Engineer: The target is a STAS domain-containing protein from Xanthomonadaceae.

Target sequence: MDTVTLQSDLGIESSAGLKDMLATHVAVDAPLAVDGAGVQRVHTASLQVLAAWWQARTLHARETRWAEIGEPLRAAVRTLGLDSALAITDAPAHPTSPMERTP

Starting minibinder: MKFKIVEKLEKLPLSFENVAWLVENYEEAKEFSEIAKEVFEEQLGVPKSYIEAVLIWKDGDNYYARLVKKDGTRGDYRLKKQ

A model of the two together, with the target as the first chain:
């Protein structure tokens, strides 16, 4: 399985490079794994690029999954409401069963 | 320059083609992000201090924004330049 590795700094200045890199993979029929563990900083523009790319692959039934996400990236995705677009669940222990989510 | 909310959307229309504006026109996108915050405050009554984030994009003359509030609630809107 081919892996797409996200760079550590996905700031606004990196968003065009991210788009160009992801464009080379958008039509790859083989499953792709995305490694986001190294991401330390991410701008909303870069997340929009990633989400749009992921949805384009899903629209054409191309499998994309996370190898790893990393907490900085996961937090940003959650904040922007892009969890579903990026197939990320905030893995609370049991969201559909009794869970200890207490104030 | 003045924008107006003209529609509340059921979901934000994301596409890989439409994200190009955001990355190719950074200065315009940055300016629109600030304009969208002003519009949300003026037309929806959401103080800027309660805005957690704004997602933005453009398709032709159609501008779109997602409002993310600090309580986690969200809304998607189409904005039009007046």
């Amino acid at each position: 399985m081919d892996t797409v590795t996200l760079q550590s700094d996905l700031g606004i200045e990196s968003s065009a490079g991210l788009k160009d890199m992801l464009a080379t993979h958008v039509a790859v029929d083989a499953p792709l794994a995305v490694d986001g563990a190294g991401v330390q900083r991410v701008h909303t523009a870069s997340l929009q690029v990633l989400a749009a790319w992921w949805q384009a692959r899903t629209l054409h039934a191309r499998e994309t999954r996370w190898a790893e996400i990393g907490e900085p990236l996961r937090a940003a995705v959650r904040t922007l409401g892009l969890d579903s677009a990026l197939a990320i669940t905030d893995a609370p222990a049991h969201p559909t069963s009794p869970m200890e989510r207490t104030p | 320059m003045k924008f107006k909310i003209v529609e509340k959307l059921e979901k934000l229309p994301l596409s890989f083609e439409n994200v190009a504006w955001l990355v190719e026109n950074y200065e315009e996108a940055k300016e629109f992000s600030e304009i969208a915050k002003e519009v949300f405050e003026e037309q929806l009554g959401v103080p800027k201090s309660y805005i957690e984030a704004v997602l933005i994009w453009k398709d032709g003359d159609n501008y779109y924004a997602r409002l993310v509030k600090k309580d986690g609630t969200r809304g998607d809107y189409r904005l039009k330049k007046q």

Analyst: Every structure and binding outcome here is predicted by computation rather than measured.

Engineer: What does I56V in the binder do to binding?

Analyst: It strengthens predicted binding, so this mutant becomes the parent sequence. Position 56, on the second strand, hydrogen-bonds to target Q48 through its backbone with either residue. That unchanged contact doesn't explain the gain, though the smaller valine may fit the binder better.

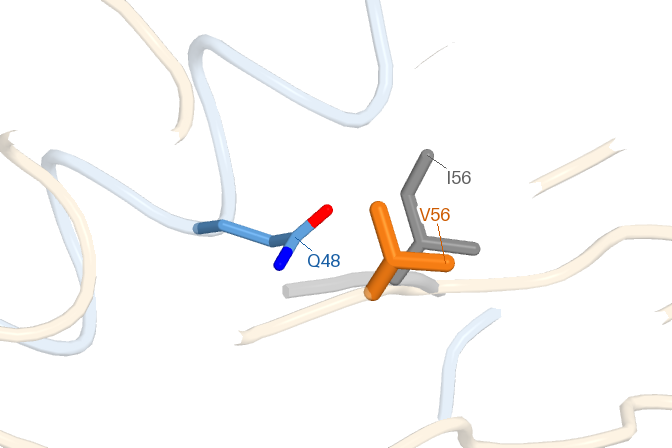
I56V beside target Q48, with the old side chain gray, the new one orange and target residues blue. In every panel, a dashed line is a polar contact in that particular model; the text counts only contacts that most of the models share.

Engineer: Does the S15M and R66I mutant bind more tightly than the parent sequence?

Analyst: No, far less tightly in the prediction, with no reliable bound arrangement. In the parent sequence, loop residue S15 only grazes target A52, while R66 on the third strand hydrogen-bonds to the backbone of target L80 and G81. Isoleucine's side chain cannot make those bonds, a plausible cause, but S15M may contribute.

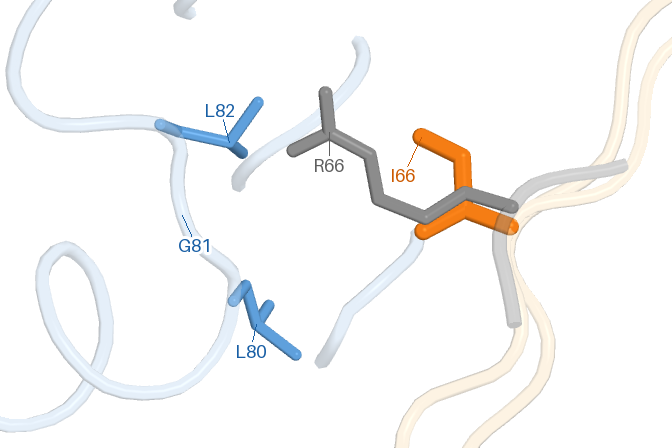
R66I with target L80, G81 and L82.

Engineer: Would L12F with L14M be a step backward?

Analyst: No, a predicted step forward, and both are kept. In this binder loop, position 12 goes from no stable contact to brushing target Q55. L14 rests on target A51, and M14 reaches Q48 too. Flexible methionine may follow the target helix more closely, though the pair shares the credit.

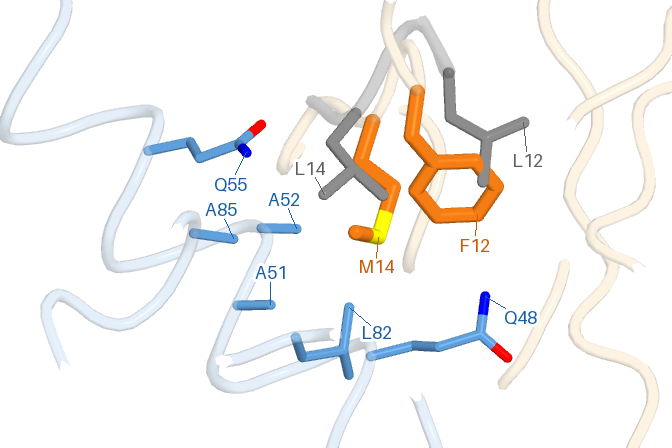
L14M and L12F near target Q48, A51 and Q55.

Engineer: What do M14K and V56D do?

Analyst: They weaken predicted binding drastically, leaving no dependable docked structure. Lysine puts a charge where methionine lies against target Q48 and A51, and aspartate puts another on the strand that bonds to Q48. Either could be costly to shield from water, and aspartate also suits strands poorly.

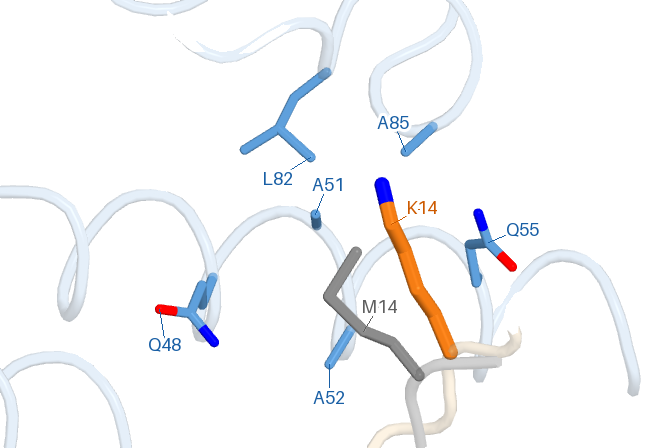
M14K near target Q48, A51 and A52.

Engineer: Does the V46I and V56I mutant bind more tightly?

Analyst: No, about as tightly in the prediction, so the parent sequence stays. Loop position 46 makes no lasting target contact either way, and position 56 retains its backbone bond to target Q48. Undoing I56V shows no clear cost here, perhaps because V46I or the altered loop at 12 and 14 compensates.

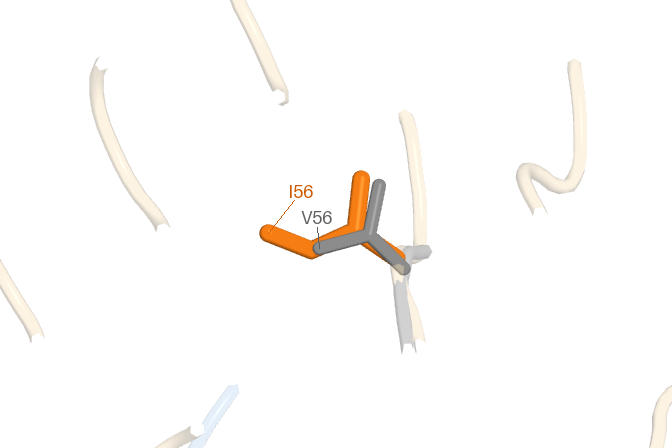
V56I, with no target residue near enough to draw.

Engineer: Would E24D set the binder back?

Analyst: No, it is a predicted advance and joins the parent sequence. E24, on the first helix, just reaches target K19, whereas the shorter aspartate keeps the negative charge but has no stable target contact. The contacts don't account for the improvement.

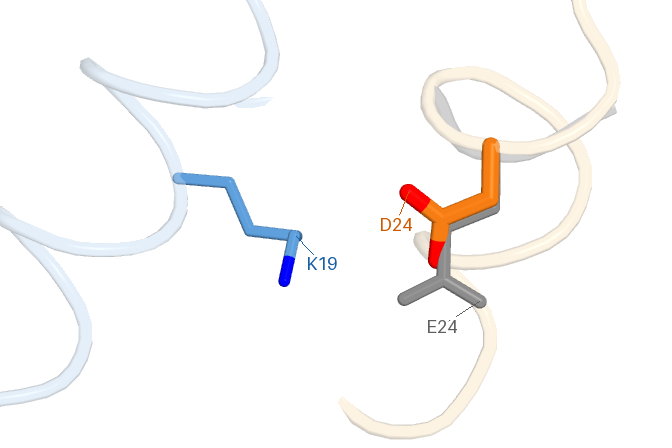
E24D near target K19.

Engineer: What does L22Q in the binder do?

Analyst: It weakens predicted binding. This first-helix leucine lies against target A45 and Q48. Glutamine still meets A45 and hydrogen-bonds to Q48, but binder F16 loses target L22 and V26, and binder V19 shifts from target K19 to Q48 and A52. The new bond apparently cannot repay the disturbed nonpolar packing.

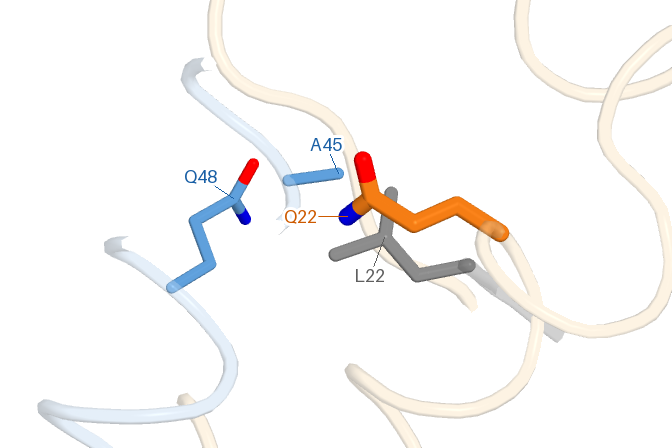
L22Q with target A45 and Q48.

Engineer: Does the D76N mutant hold the target more tightly than the parent sequence?

Analyst: No, its predicted hold is looser. Neither residue at this fourth-strand position has a stable target contact. Binder R74 gains a hydrogen bond to the backbone of target R78, while binder M14 loses target A52. Any effect of removing the charge seems indirect.

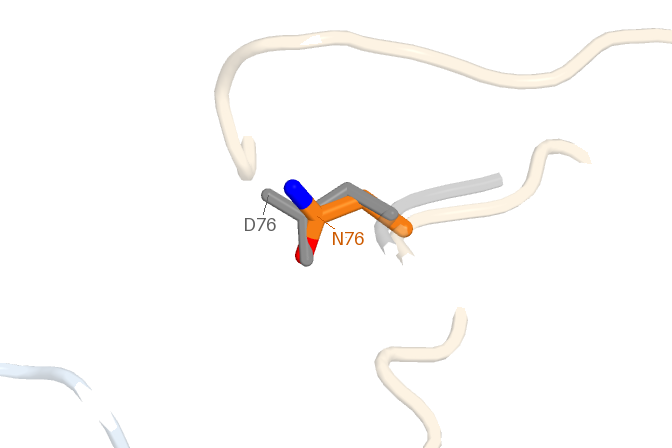
D76N, with no target residue within drawing range.

Engineer: Would F16M with L55S be a step backward?

Analyst: Yes, predicted binding worsens. The binder's loop residue F16 spreads across target K19, L22, A23, V26, A52 and W53, and methionine retains only A23, A52 and W53. On the second strand, L55 nestles against target T44, Q48, L80 and L82, a patch serine hardly reaches. Binder F12 gains contacts, but thinning two hydrophobic anchors probably outweighs that, in unknown shares.

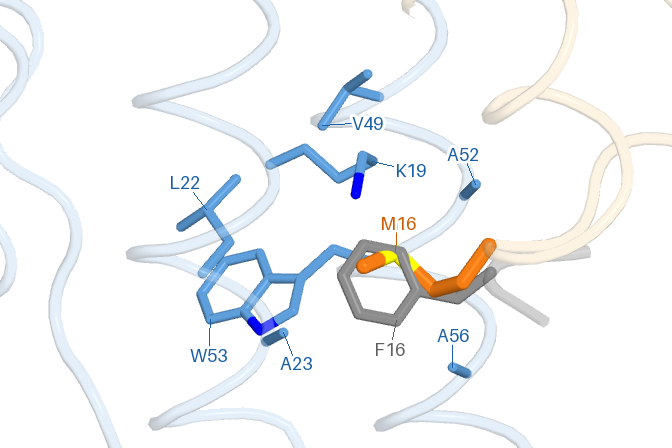
F16M among target K19, L22, A23, A52 and W53.

Engineer: What happens with Y26W and V56I?

Analyst: Predicted binding weakens. Y26, on the second helix, sits against target I12 and H43 and hydrogen-bonds to H43. Tryptophan keeps the packing but lacks the hydroxyl and loses the bond. Position 56 keeps its backbone bond, while binder M14 loses target A52 and L55 loses target T44. Tyrosine's missing bond may matter, but V56I could also contribute.

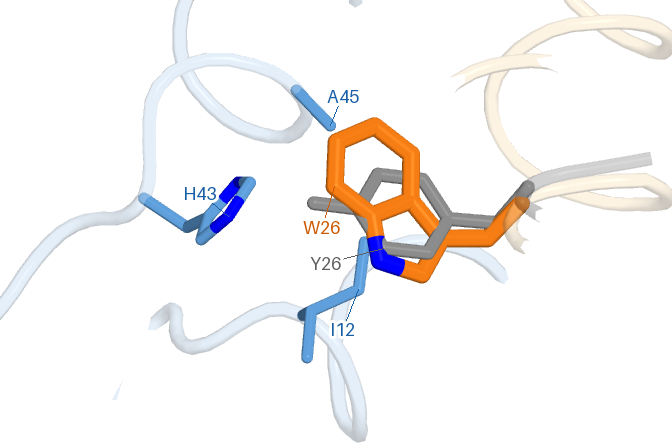
Y26W with target I12, H43 and A45.

Engineer: Does the M14E and V23T mutant bind more tightly?

Analyst: No, it is predicted to bind much less tightly. Glutamate only skims the target where methionine presses against Q48, A51 and A52. On the first helix, threonine preserves valine's contacts with target S15, A16 and K19. Binder L22 loses target A45, though D24 gains a salt bridge to target K19. Both mutations add polarity at packed sites, so either could hurt.

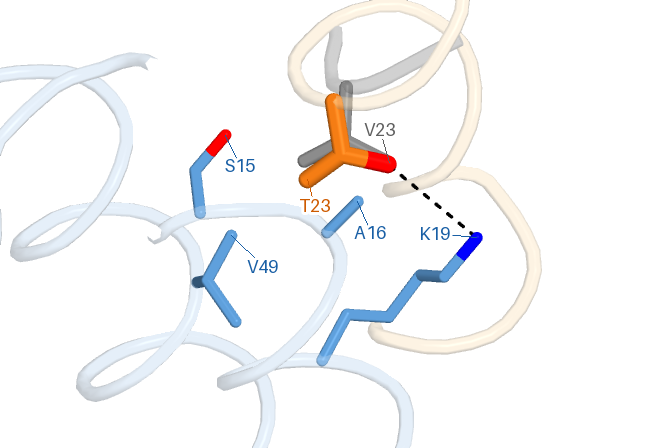
V23T with target S15, A16 and K19.

Engineer: Would Q43E with W57M lose ground?

Analyst: No, the pair gains ground in the prediction and is carried forward. Position 43, on the second helix, has no stable target contact either way. On the second strand, W57 grazes target Q48 and A52, and methionine only Q48. Elsewhere, binder V19 loses target K19, and binder E52 forms a salt bridge with target R101. That bridge may explain the gain, but neither mutation can be singled out.

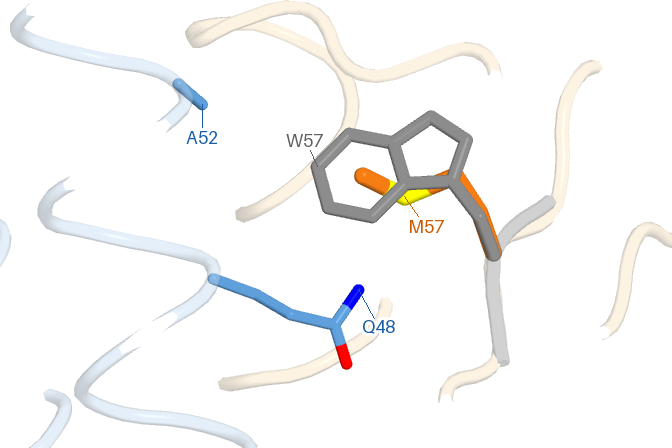
W57M near target Q48 and A52.

Engineer: What does F12R do to binding?

Analyst: It weakens predicted binding. Arginine hydrogen-bonds to target Q48, which phenylalanine only brushes, and binder D24 pairs with target K19. However, binder M14 loses Q48, F16 loses target V26, and the E52 bridge to target R101 disappears. The new polar contacts seem to cost more than they bring.

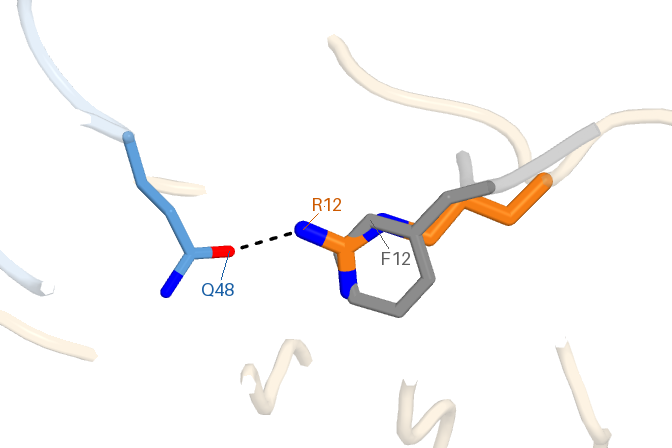
F12R beside target Q48.

Engineer: Does the A53G mutant bind more tightly than the parent sequence?

Analyst: No, far less tightly, as modelled. This second-strand alanine lightly touches target L80 and R101, and glycine only L80. Binder E52 loses its bridge to R101 and L55 loses target T44, although E52 and V19 gain other packing. Glycine's flexibility may loosen the strand that carries E52 and L55.

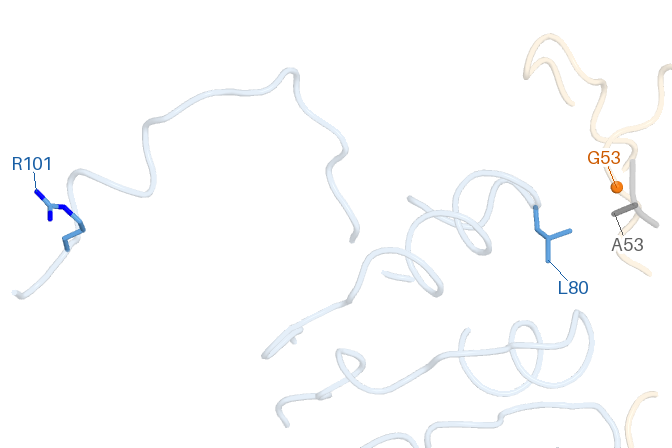
A53G near target L80 and R101.

Engineer: Would R66H be a step backward?

Analyst: Yes, predicted binding declines. Arginine hydrogen-bonds to the backbone of both target L80 and G81, while the shorter histidine reaches only L80. Binder E52 and V68 gain packing nearby, but M14 loses target Q48. Arginine's length and multiple donors seem better suited to this stretch of backbone.

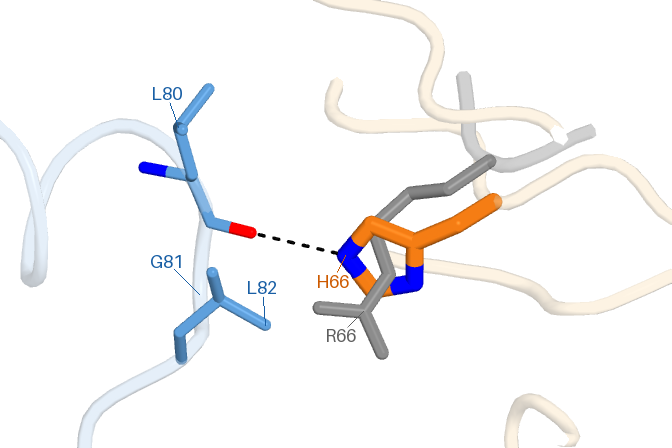
R66H with target L80, G81 and L82.

Engineer: What do F12L and A53S do?

Analyst: They sharply weaken predicted binding. Leucine gives up position 12's light contact with target Q48. Serine skims target T44 and L80 instead of L80 and R101, and binder L55 loses T44, as it does with A53G. Position 53 may need alanine's small nonpolar side chain, but F12L clouds the attribution.

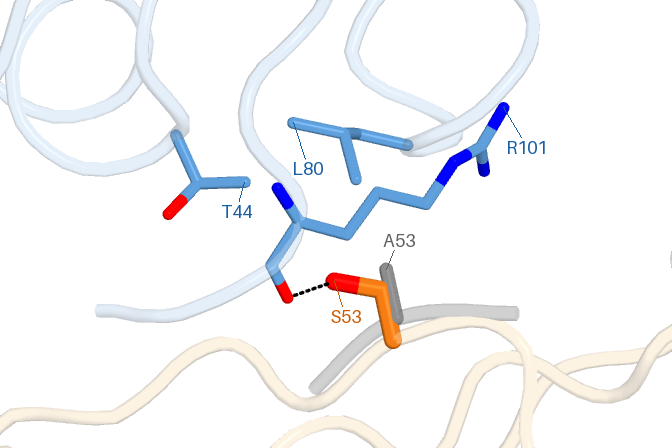
A53S near target T44, L80 and R101.

Engineer: Does the mutant with M14E alone bind more tightly?

Analyst: No, less tightly according to the prediction. Methionine packs against target Q48, A51 and L82, whereas glutamate merely grazes Q48, A52, Q55 and L82. This isolates a cost at position 14, probably because a charge suits that largely nonpolar patch poorly.

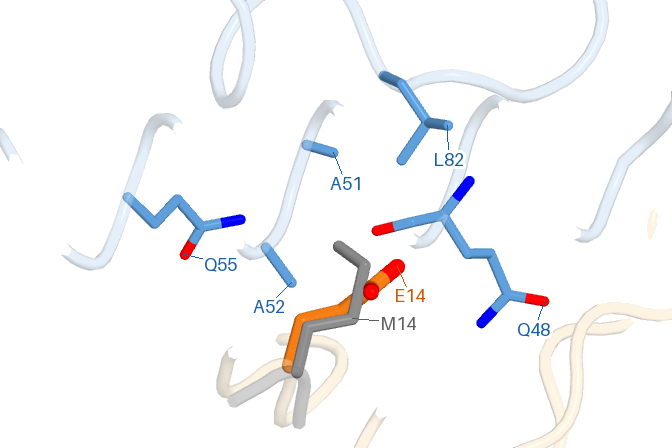
M14E near target Q48, A51, Q55 and L82.

Engineer: Would L22I with K30Q set the binder back?

Analyst: Yes, predicted binding worsens. Isoleucine keeps leucine's contacts with target A45 and Q48. On the second helix, K30 brushes target P103, which glutamine does not, and the E52 bridge to target R101 is lost. Either the changed branching at 22 or a weaker hold on the target's tail could be responsible.

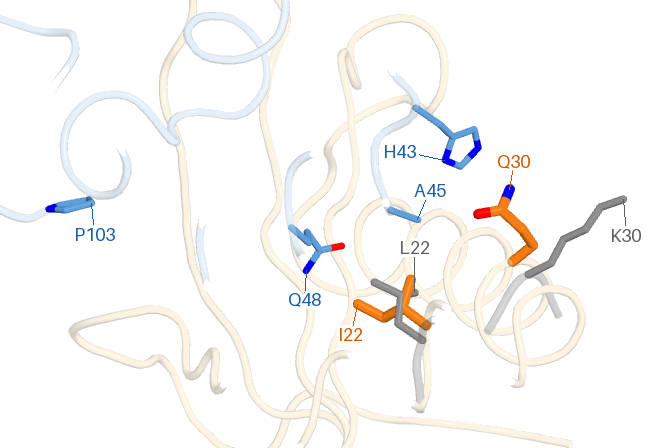
L22I and K30Q with target A45, Q48 and P103.

Engineer: What does R66G do?

Analyst: It weakens predicted binding. Glycine loses both bonds to the backbone of target L80 and G81. Some packing appears elsewhere, but binder M14 loses target Q48, E52 its bridge to R101, and L55 target T44. As with R66H, giving up arginine's hydrogen bonds is a likely cause.

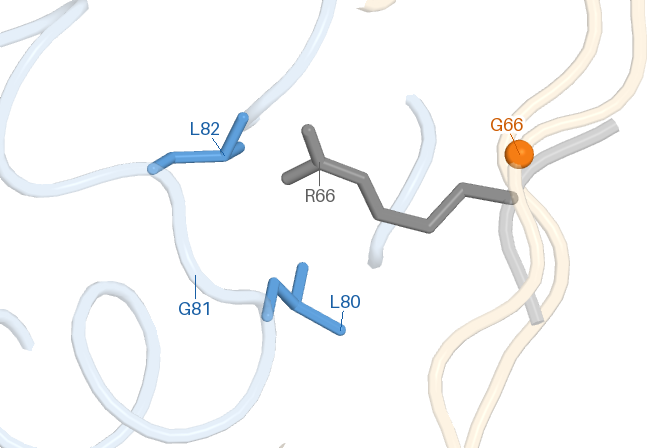
R66G with target L80, G81 and L82.

Engineer: Which design comes out best overall?

Analyst: The one carrying L12F, L14M, E24D, Q43E, I56V and W57M. It is predicted to bind far better than the start, with a confidently modelled interface.

Its sequence: MKFKIVEKLEKFPMSFENVAWLVDNYEEAKEFSEIAKEVFEEELGVPKSYIEAVLVMKDGDNYYARLVKKDGTRGDYRLKKQ

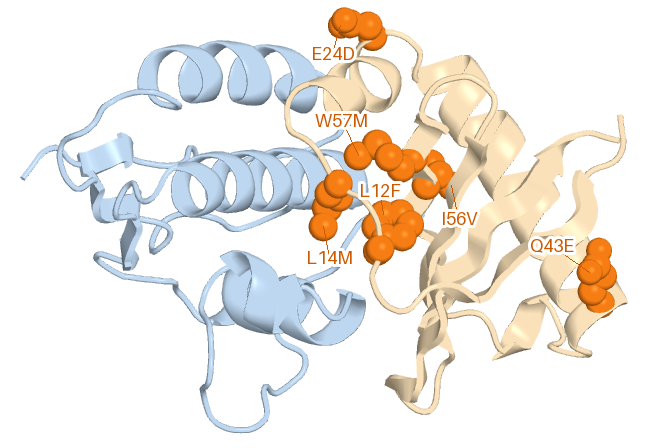
The whole final complex, with the target pale blue, the binder pale orange and side chains that differ from the start as orange spheres.

Engineer: What does this target want from a binder?

Analyst: The predictions favor nonpolar side chains against its helices: methionine at binder position 14 on target Q48, A51 and L82, and leucine at 22 on target A45 and Q48. Binder F16 covers the patch around target L22 and W53, V23 meets target S15, A16 and K19, Y26 meets target I12, H43 and P103, and L55 meets target T44, Q48 and L80. Those four are changed only in paired mutants, so their individual value is less certain.

The favored polar links are binder R66 to the backbone of target L80 and G81, the backbone of V56 to target Q48, and E52 to target R101. The predictions also favor alanine at 53, despite its light contact. They disfavor charge at 12 or 14, glycine at 53, shorter residues at 66, and trading nonpolar packing for an extra hydrogen bond to target Q48.